# Side-chain changes in a minibinder against MraZ

The site on the bacterial transcriptional regulator MraZ posed a mixed chemical problem. Nonpolar side chains from helices, strands and loops lay among both basic and acidic groups, so a binder had to cover greasy surface while accommodating charges of either sign. All structures and binding outcomes described here were computed, not measured.

Target sequence: MLACLLKGTYNQTMDAKGRMTFPTKLRELIGERFIVTKGIDGCLFVYSLEDFEKRAEKIRSLPMAKARALQRSFMAWACEVEPDKQGRILVPQSLREVAGLEKEIVVAGVSDRCEIWDKKRWDDFNSSIDDNELMEALEGLDF

Starting 86-residue minibinder: SPEEDEEELREALLELAEVGPVGAALAIRLARALEVNGSDDLALIAFVFEEGWEQARSEVGEEEAERISELVRRVRAAWERYIAAQ

Computed backbone of the complex, before any changes:
């Protein structure tokens, strides 16, 4: 059903201990317990337990070298969270550091997952991209 | 060889960048994700990108979609060979 699609953007704040409110509308769809892990583009990915397990199973079925890389880059970062009585989740320090999370946070529903972004990174990432950004990114690759 | 795989990856990204606005946006996003995540995370990038592309295909014409799909496969294949050699 299309009604189960995760959507919308929500501005949140994170306290000094790494707690942030998870948007109620997204939690109602994703569940009372869910997975936060390292994403791409400098954000965190959030999956329902069911959707995360589907991806974990797909990863386990891959050839060994590819599975090992995904185990390190995706599975090893994953943590299960459950919102407290105030609807807040604790994001572990390692994930906060990877995503550069400070005080201002954006949570976005993007169809089959949510993403947690530092607000500044979100704004920078969603700005227009031009040819200079492509060349800079290619220069940053380890060739 | 790793050097050939890196060259093929760069070439595929540059060719993708020449396929209309959608191709260019994808090429930049892939290149940025590779830069931010490092080489160990390239498997994750390919995995996530393949899922996202399935949802975005309807935004372009059929010929453009086929070309983009081909180039994305080339990026993934070059990366997979590179990581397998590590």

Each variant was made from, and compared with, the best design at that point, termed the template. Residues belong to the binder unless identified as the target's.

## Y82R

Y82, in helix 4, only grazed target D142. With Y82R, predicted binding showed essentially no change, and the starting design remained the template. The arginine found no steady partner, suggesting that this position contributed little.

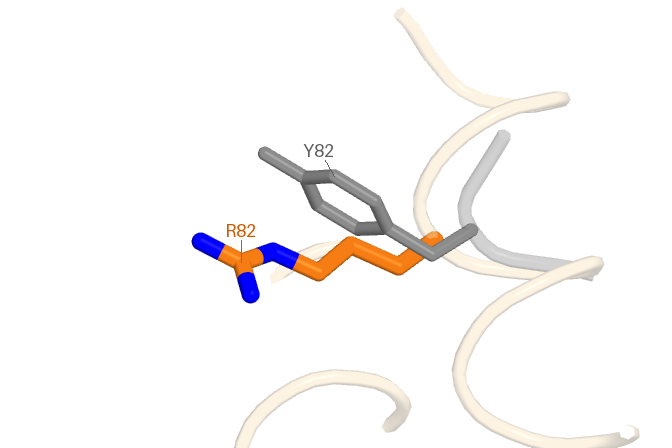
Y82R, with the old binder laid onto the new pose and no target residue near enough to draw; close-ups show old side chains in gray, new ones in orange and target residues in blue. Only one of the repeated predictions is pictured each time, with dashes for its possible hydrogen bonds; the text goes by what most predictions agree on, which may be fewer bonds.

## I28R/Y82R

I28, in helix 2, rested against target I129 and L134, while Y82 brushed target D142. According to the model, the pair likely enhanced binding, and it became the template. R28 kept only the contact with target L134, and R82 had no steady partner. Since Y82R alone had been neutral, I28R was probably responsible, although the contacts did not show why.

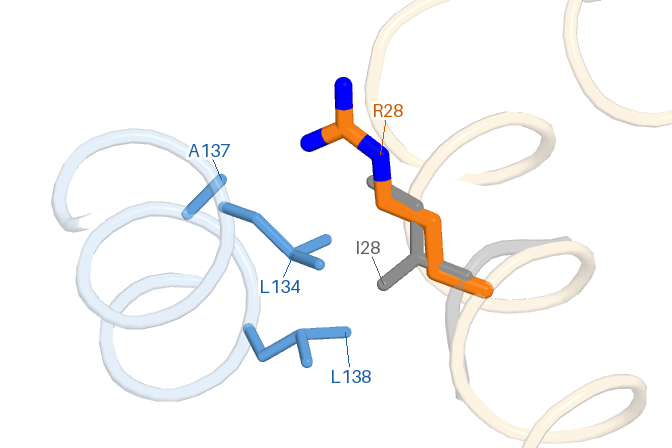
I28R beside target L134, A137 and L138, with the old binder laid onto the new pose.

## E80D

E80, in helix 4, had no lasting target contact in this template. Modelled binding persisted about unchanged with E80D, which was not kept. D80 formed a salt bridge with target K66, but exposed ion pairs compete with water and may add little.

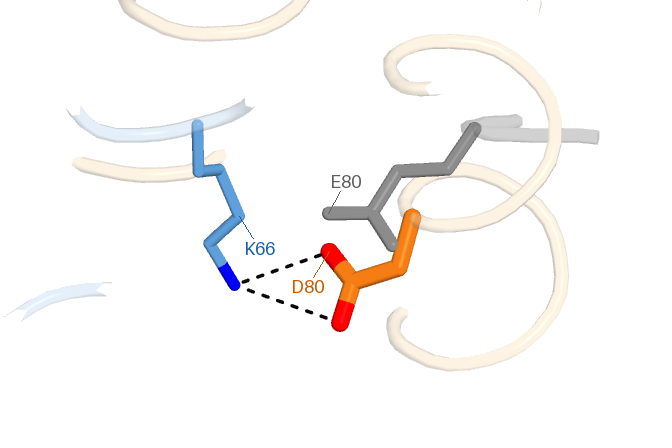
E80D with target K66.

## R29Y/R32D

In helix 2, R29 lay near the like-charged target R113, while R32 leaned on target F125 and hydrogen-bonded to its backbone. Once R29Y/R32D was introduced, the design became a far weaker predicted binder and was set aside. It could not be placed reliably on the target. Aspartate cannot replace arginine as a hydrogen-bond donor, a plausible cause, though neither change was isolated.

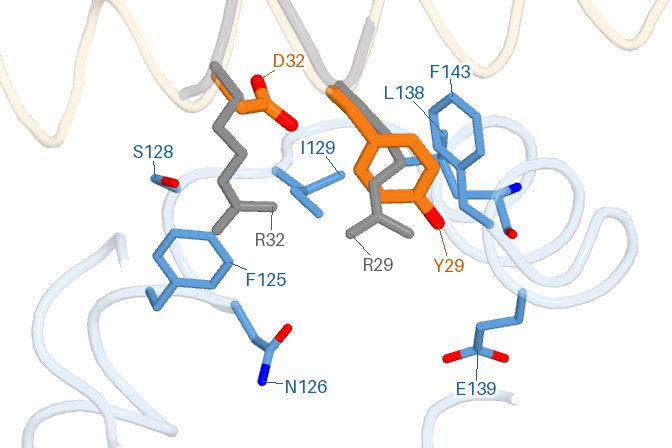
R29Y/R32D laid onto the earlier pose, near target F125, N126, S128 and I129.

## R28L/R32M/E54A

R28 touched target L134, R32 engaged target F125, and E54, in helix 3, formed a salt bridge with target K58. The predicted effect was a large decrease in binding, so the template stood. No dependable pose emerged. Removing both a hydrogen-bond donor and an ion pair may have cost more than the nonpolar replacements returned.

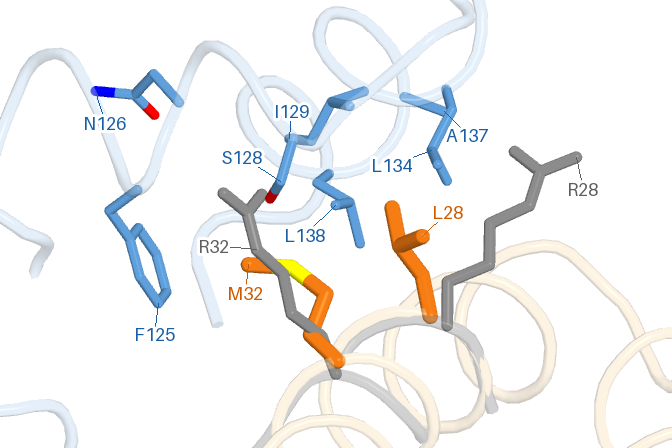
R28L and R32M laid onto the earlier pose, near target F125, I129, L134 and L138.

## I45V/Q55Y

In helix 3, I45 skimmed target I40 and Q55 hydrogen-bonded to target D112. The model indicated that I45V/Q55Y likely had no appreciable effect on binding, and it was not carried forward. V45 settled against target I40, while Y55 lay against target D112 and kept the hydrogen bond. Both apparently filled the roles of the old residues.

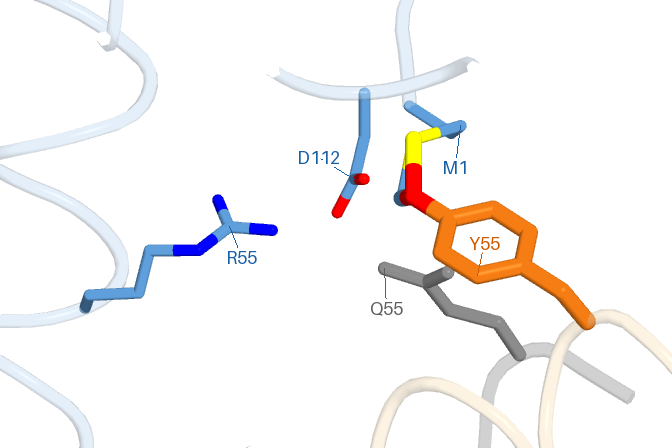
Q55Y with target M1, R55 and D112.

## A56L/E80D

Neither A56, in helix 3, nor E80 contacted the target steadily. Relative to the template, computed binding deteriorated, and the pair was dropped. The binding pose was uncertain. Because E80D alone had been neutral, A56L was the likelier cause, perhaps through added bulk disturbing the binder's own packing.

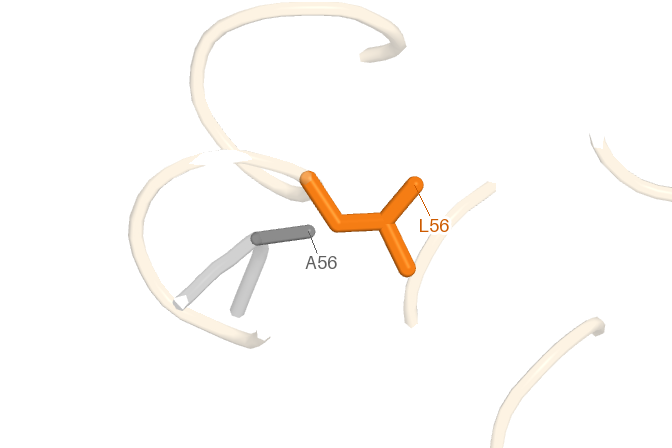
A56L, with no target residue near enough to draw.

## P21F/R32Y/V48F

P21, in helix 2, had no steady target partner, R32 bonded to the backbone of target F125, and V48, in helix 3, nestled against target I40 and F45. With these changes, the design was expected to bind far more weakly and was discarded. Its placement was unresolved. Crowding at position 48 or loss of the arginine's hydrogen bond could each have contributed.

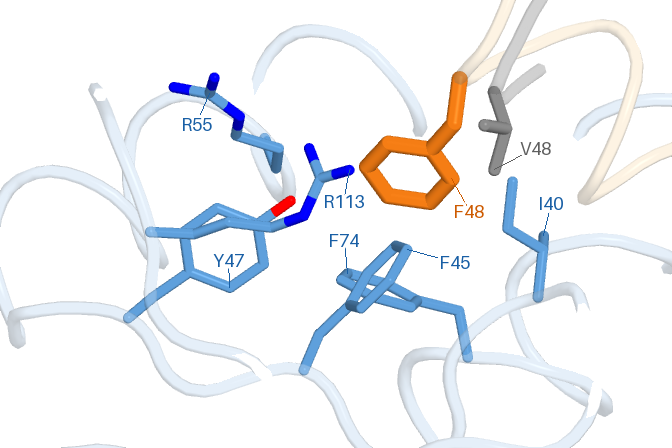
V48F among target I40, F45, Y47 and F74.

## P21W/R28Y

P21 lacked a regular target contact, whereas R28 lay against target L134. Predicted binding decreased with P21W/R28Y, and the template was retained. No trustworthy pose was obtained, so contacts could not explain the loss or assign it to either aromatic residue.

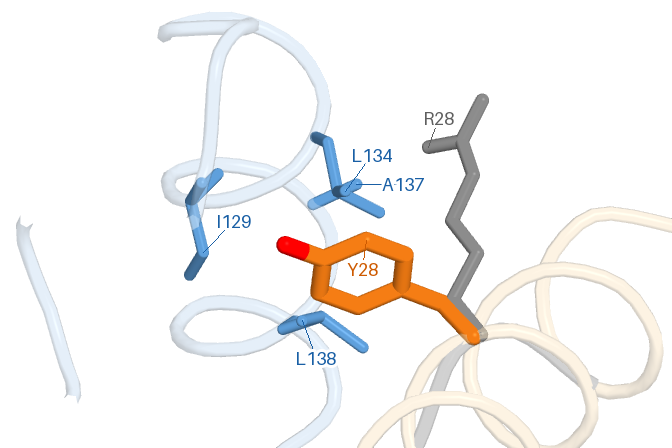
R28Y laid onto the earlier pose, beside target I129, L134, A137 and L138.

## A25P/F47W

A25, in helix 2, made no steady target contact, while F47, in helix 3, sat among target R55, K58, I59 and L70. According to the model, the pair likely diminished binding greatly, and it was rejected. The complex had no reliable arrangement. Proline may have disrupted helix 2, or tryptophan may have been too large for the space that phenylalanine occupied.

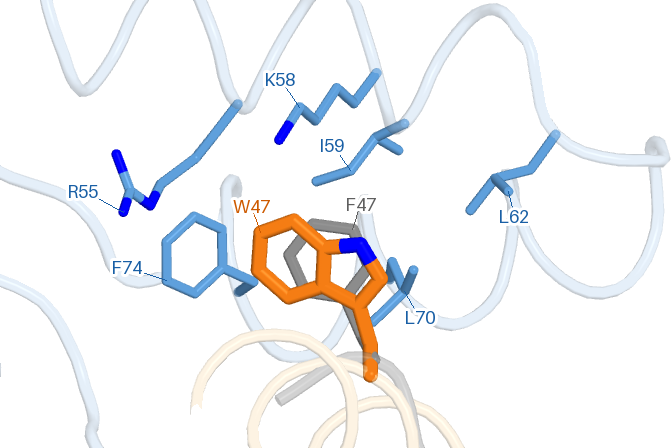
F47W among target R55, K58, I59 and L70.

## R76V

R76, in helix 4, held its positive charge close to target K66. Relative to the template, predicted binding improved, and R76V was carried forward. Valine only grazed that lysine, so relief of repulsion was the likely reason. Elsewhere, D40 gained contact with target A69 and a salt bridge with target R72, while some contacts lapsed, including the packing of R32 against target F125.

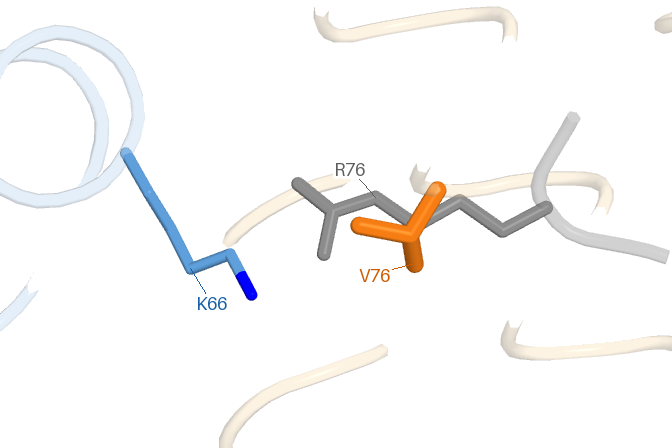
R76V with target K66.

## E51L/E80D

E51, in helix 3, formed salt bridges with target R55 and K58, and E80 now paired with target K66. Once both were changed, the design became a much weaker binder in the model and was not kept. D80 preserved its salt bridge, but L51 merely rested against target K58. Given the earlier neutrality of E80D, lost charge pairing at position 51 was the probable cause.

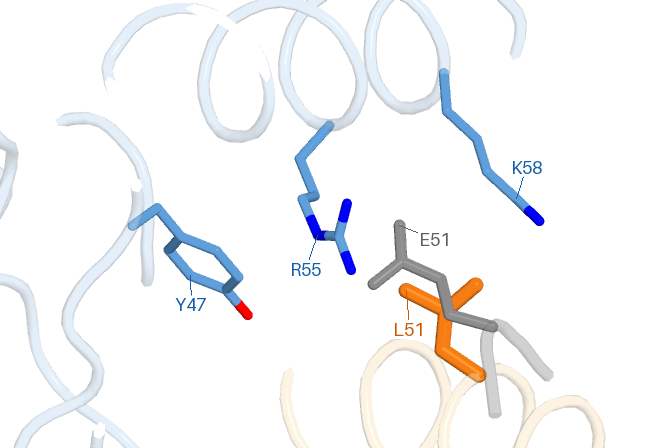
E51L with target Y47, R55 and K58.

## R29E/W79I

In this template, R29 formed a salt bridge with target D41, and W79, in helix 4, lay against target K66 and A69. Computed binding increased with R29E/W79I, which became the template. E29 had no steady partner, and I79 touched target F143. Hydrogen bonds appeared from R32 to target S128 and from loop residue N37 to the backbone of target D41. These adjustments may have outweighed the lost contacts, but neither change could be credited alone.

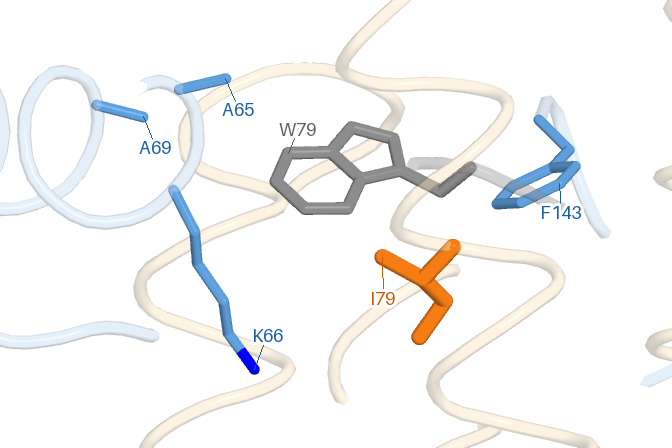
W79I with target A65, K66, A69 and F143.

## D5R/D41Q/E80D

D5, in helix 1, brushed target F143. Binder D41, in helix 3, paired with target K38, and E80 with target K66. The model indicated that the combination likely enhanced binding, and all three changes were adopted. R5 had no steady contact, D80 kept the pairing, and Q41 exchanged the salt bridge for a hydrogen bond to the backbone of target G39. Glutamine's longer reach and donor amide offered a plausible, though unisolated, explanation.

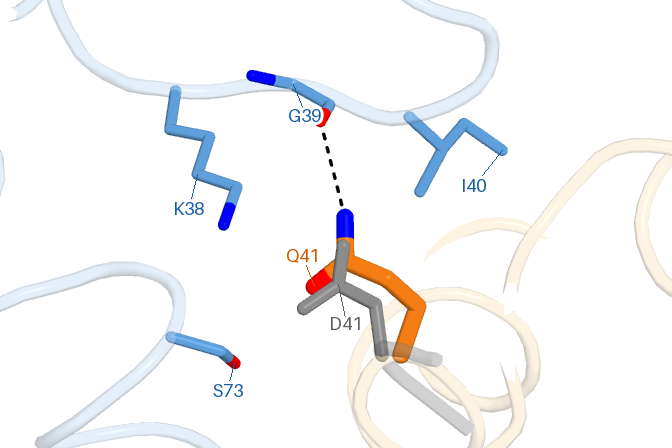
D41Q with target K38, G39, I40 and S73.

## L14F/L34R

L14, in helix 1, contacted target L138, and L34, in helix 2, scarcely reached target F143. Modelled binding deteriorated relative to the template, which stayed in place. F14 spread across target M135, L138 and E139, while R34 skimmed target L141, D142 and F143. However, R32 lost its hydrogen bond to target F125 and N37 its bonds to target D41, suggesting that broader packing came at the expense of polar anchoring.

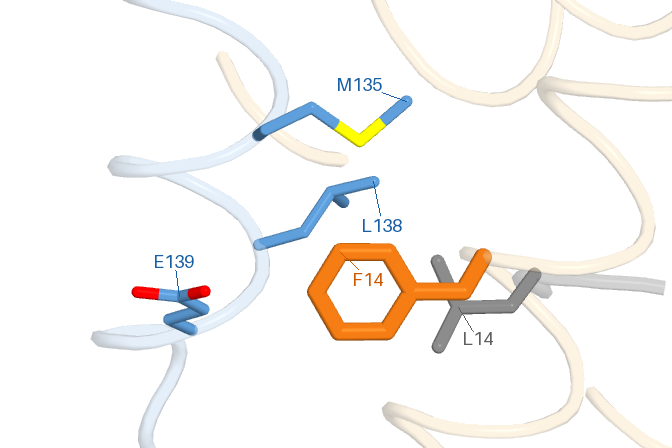
L14F with target M135, L138 and E139.

## A31M/R32F

A31, in helix 2, lightly touched target L134, A137 and L138. R32 lay against target F125 and I129 and bonded to the former's backbone. With A31M/R32F, the design became a weaker predicted binder and was set aside. M31 pressed against alanine's former neighbours and target L141, and F32 met target F125 and S128. The extra packing apparently did not compensate for the lost hydrogen bond.

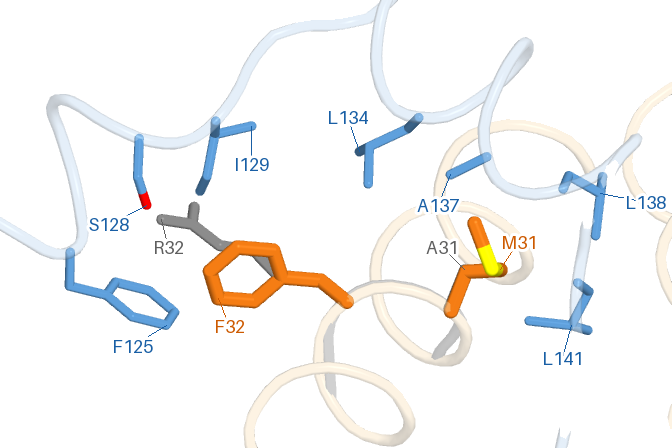
A31M/R32F with target F125, S128, L134, A137, L138 and L141.

## R32P/L34Y/L44I

R32 engaged target F125 and I129, L34 grazed target F143, and L44, in helix 3, fitted against target G39, I40, L70 and F74. Predicted binding decreased sharply, and the variant was rejected. P32 only brushed target D41, Y34 rested on target F143, and I44 contacted target I40, L70 and S73. The hydrogen bonds from positions 32, 37 and 41 disappeared. Helix distortion by proline and a poorer fit of β-branched isoleucine were both plausible causes.

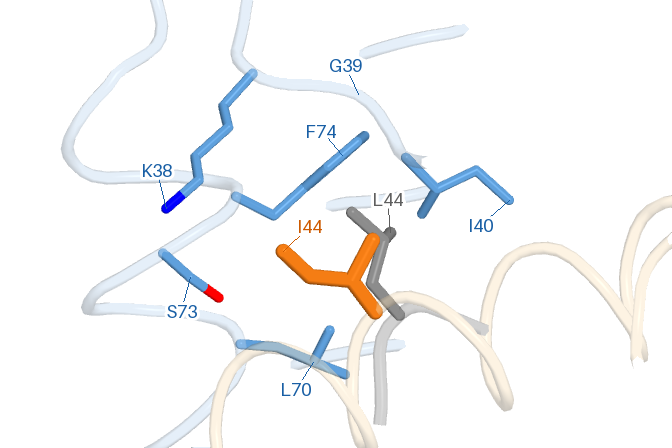
L44I among target G39, I40, L70, S73 and F74.

## D5R/I28R/R29E/D41Q/R76V/W79I/E80D/Y82R

The best design overall carried these changes. Its interface was modelled with confidence, and its predicted binding was far better than that of the start.

Final sequence: SPEEREEELREALLELAEVGPVGAALARELARALEVNGSDQLALIAFVFEEGWEQARSEVGEEEAERISELVRRVVAAIDRRIAAQ

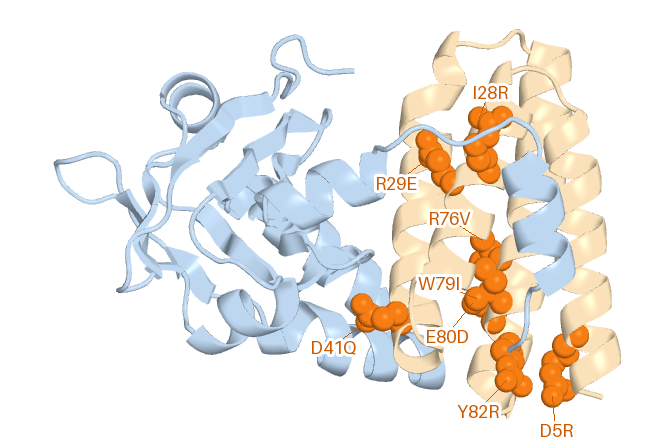
The final complex, with the target in pale blue, the binder in pale orange and side chains that differ from the start as orange spheres.

## What the predictions favored

Helix 3 carried the nonpolar centre of the interface, with A43, L44, F47 and V48 covering target I40, F45, I59, L70 and F74. L13 and L14 added a patch on target L138. Around the centre, the predictions favored acids facing the target's bases: E51 at target R55, E54 at target K58, and E50 and D80 at target K66. Either acid served at position 80, and valine was preferred to arginine at position 76.

The favored design also hydrogen-bonded to the target's backbone, through R32 to target F125, N37 to target D41 and Q41 to target G39. Every variant that replaced R32 fared worse, although each carried other changes.

The predictions argued against positive charge beside target K66 and against removing the acid at position 51. More tentatively, since the changes came in combinations, they disfavored prolines within helix 2, larger residues at positions 47, 48 and 56, and extra nonpolar contact gained at the cost of hydrogen bonds.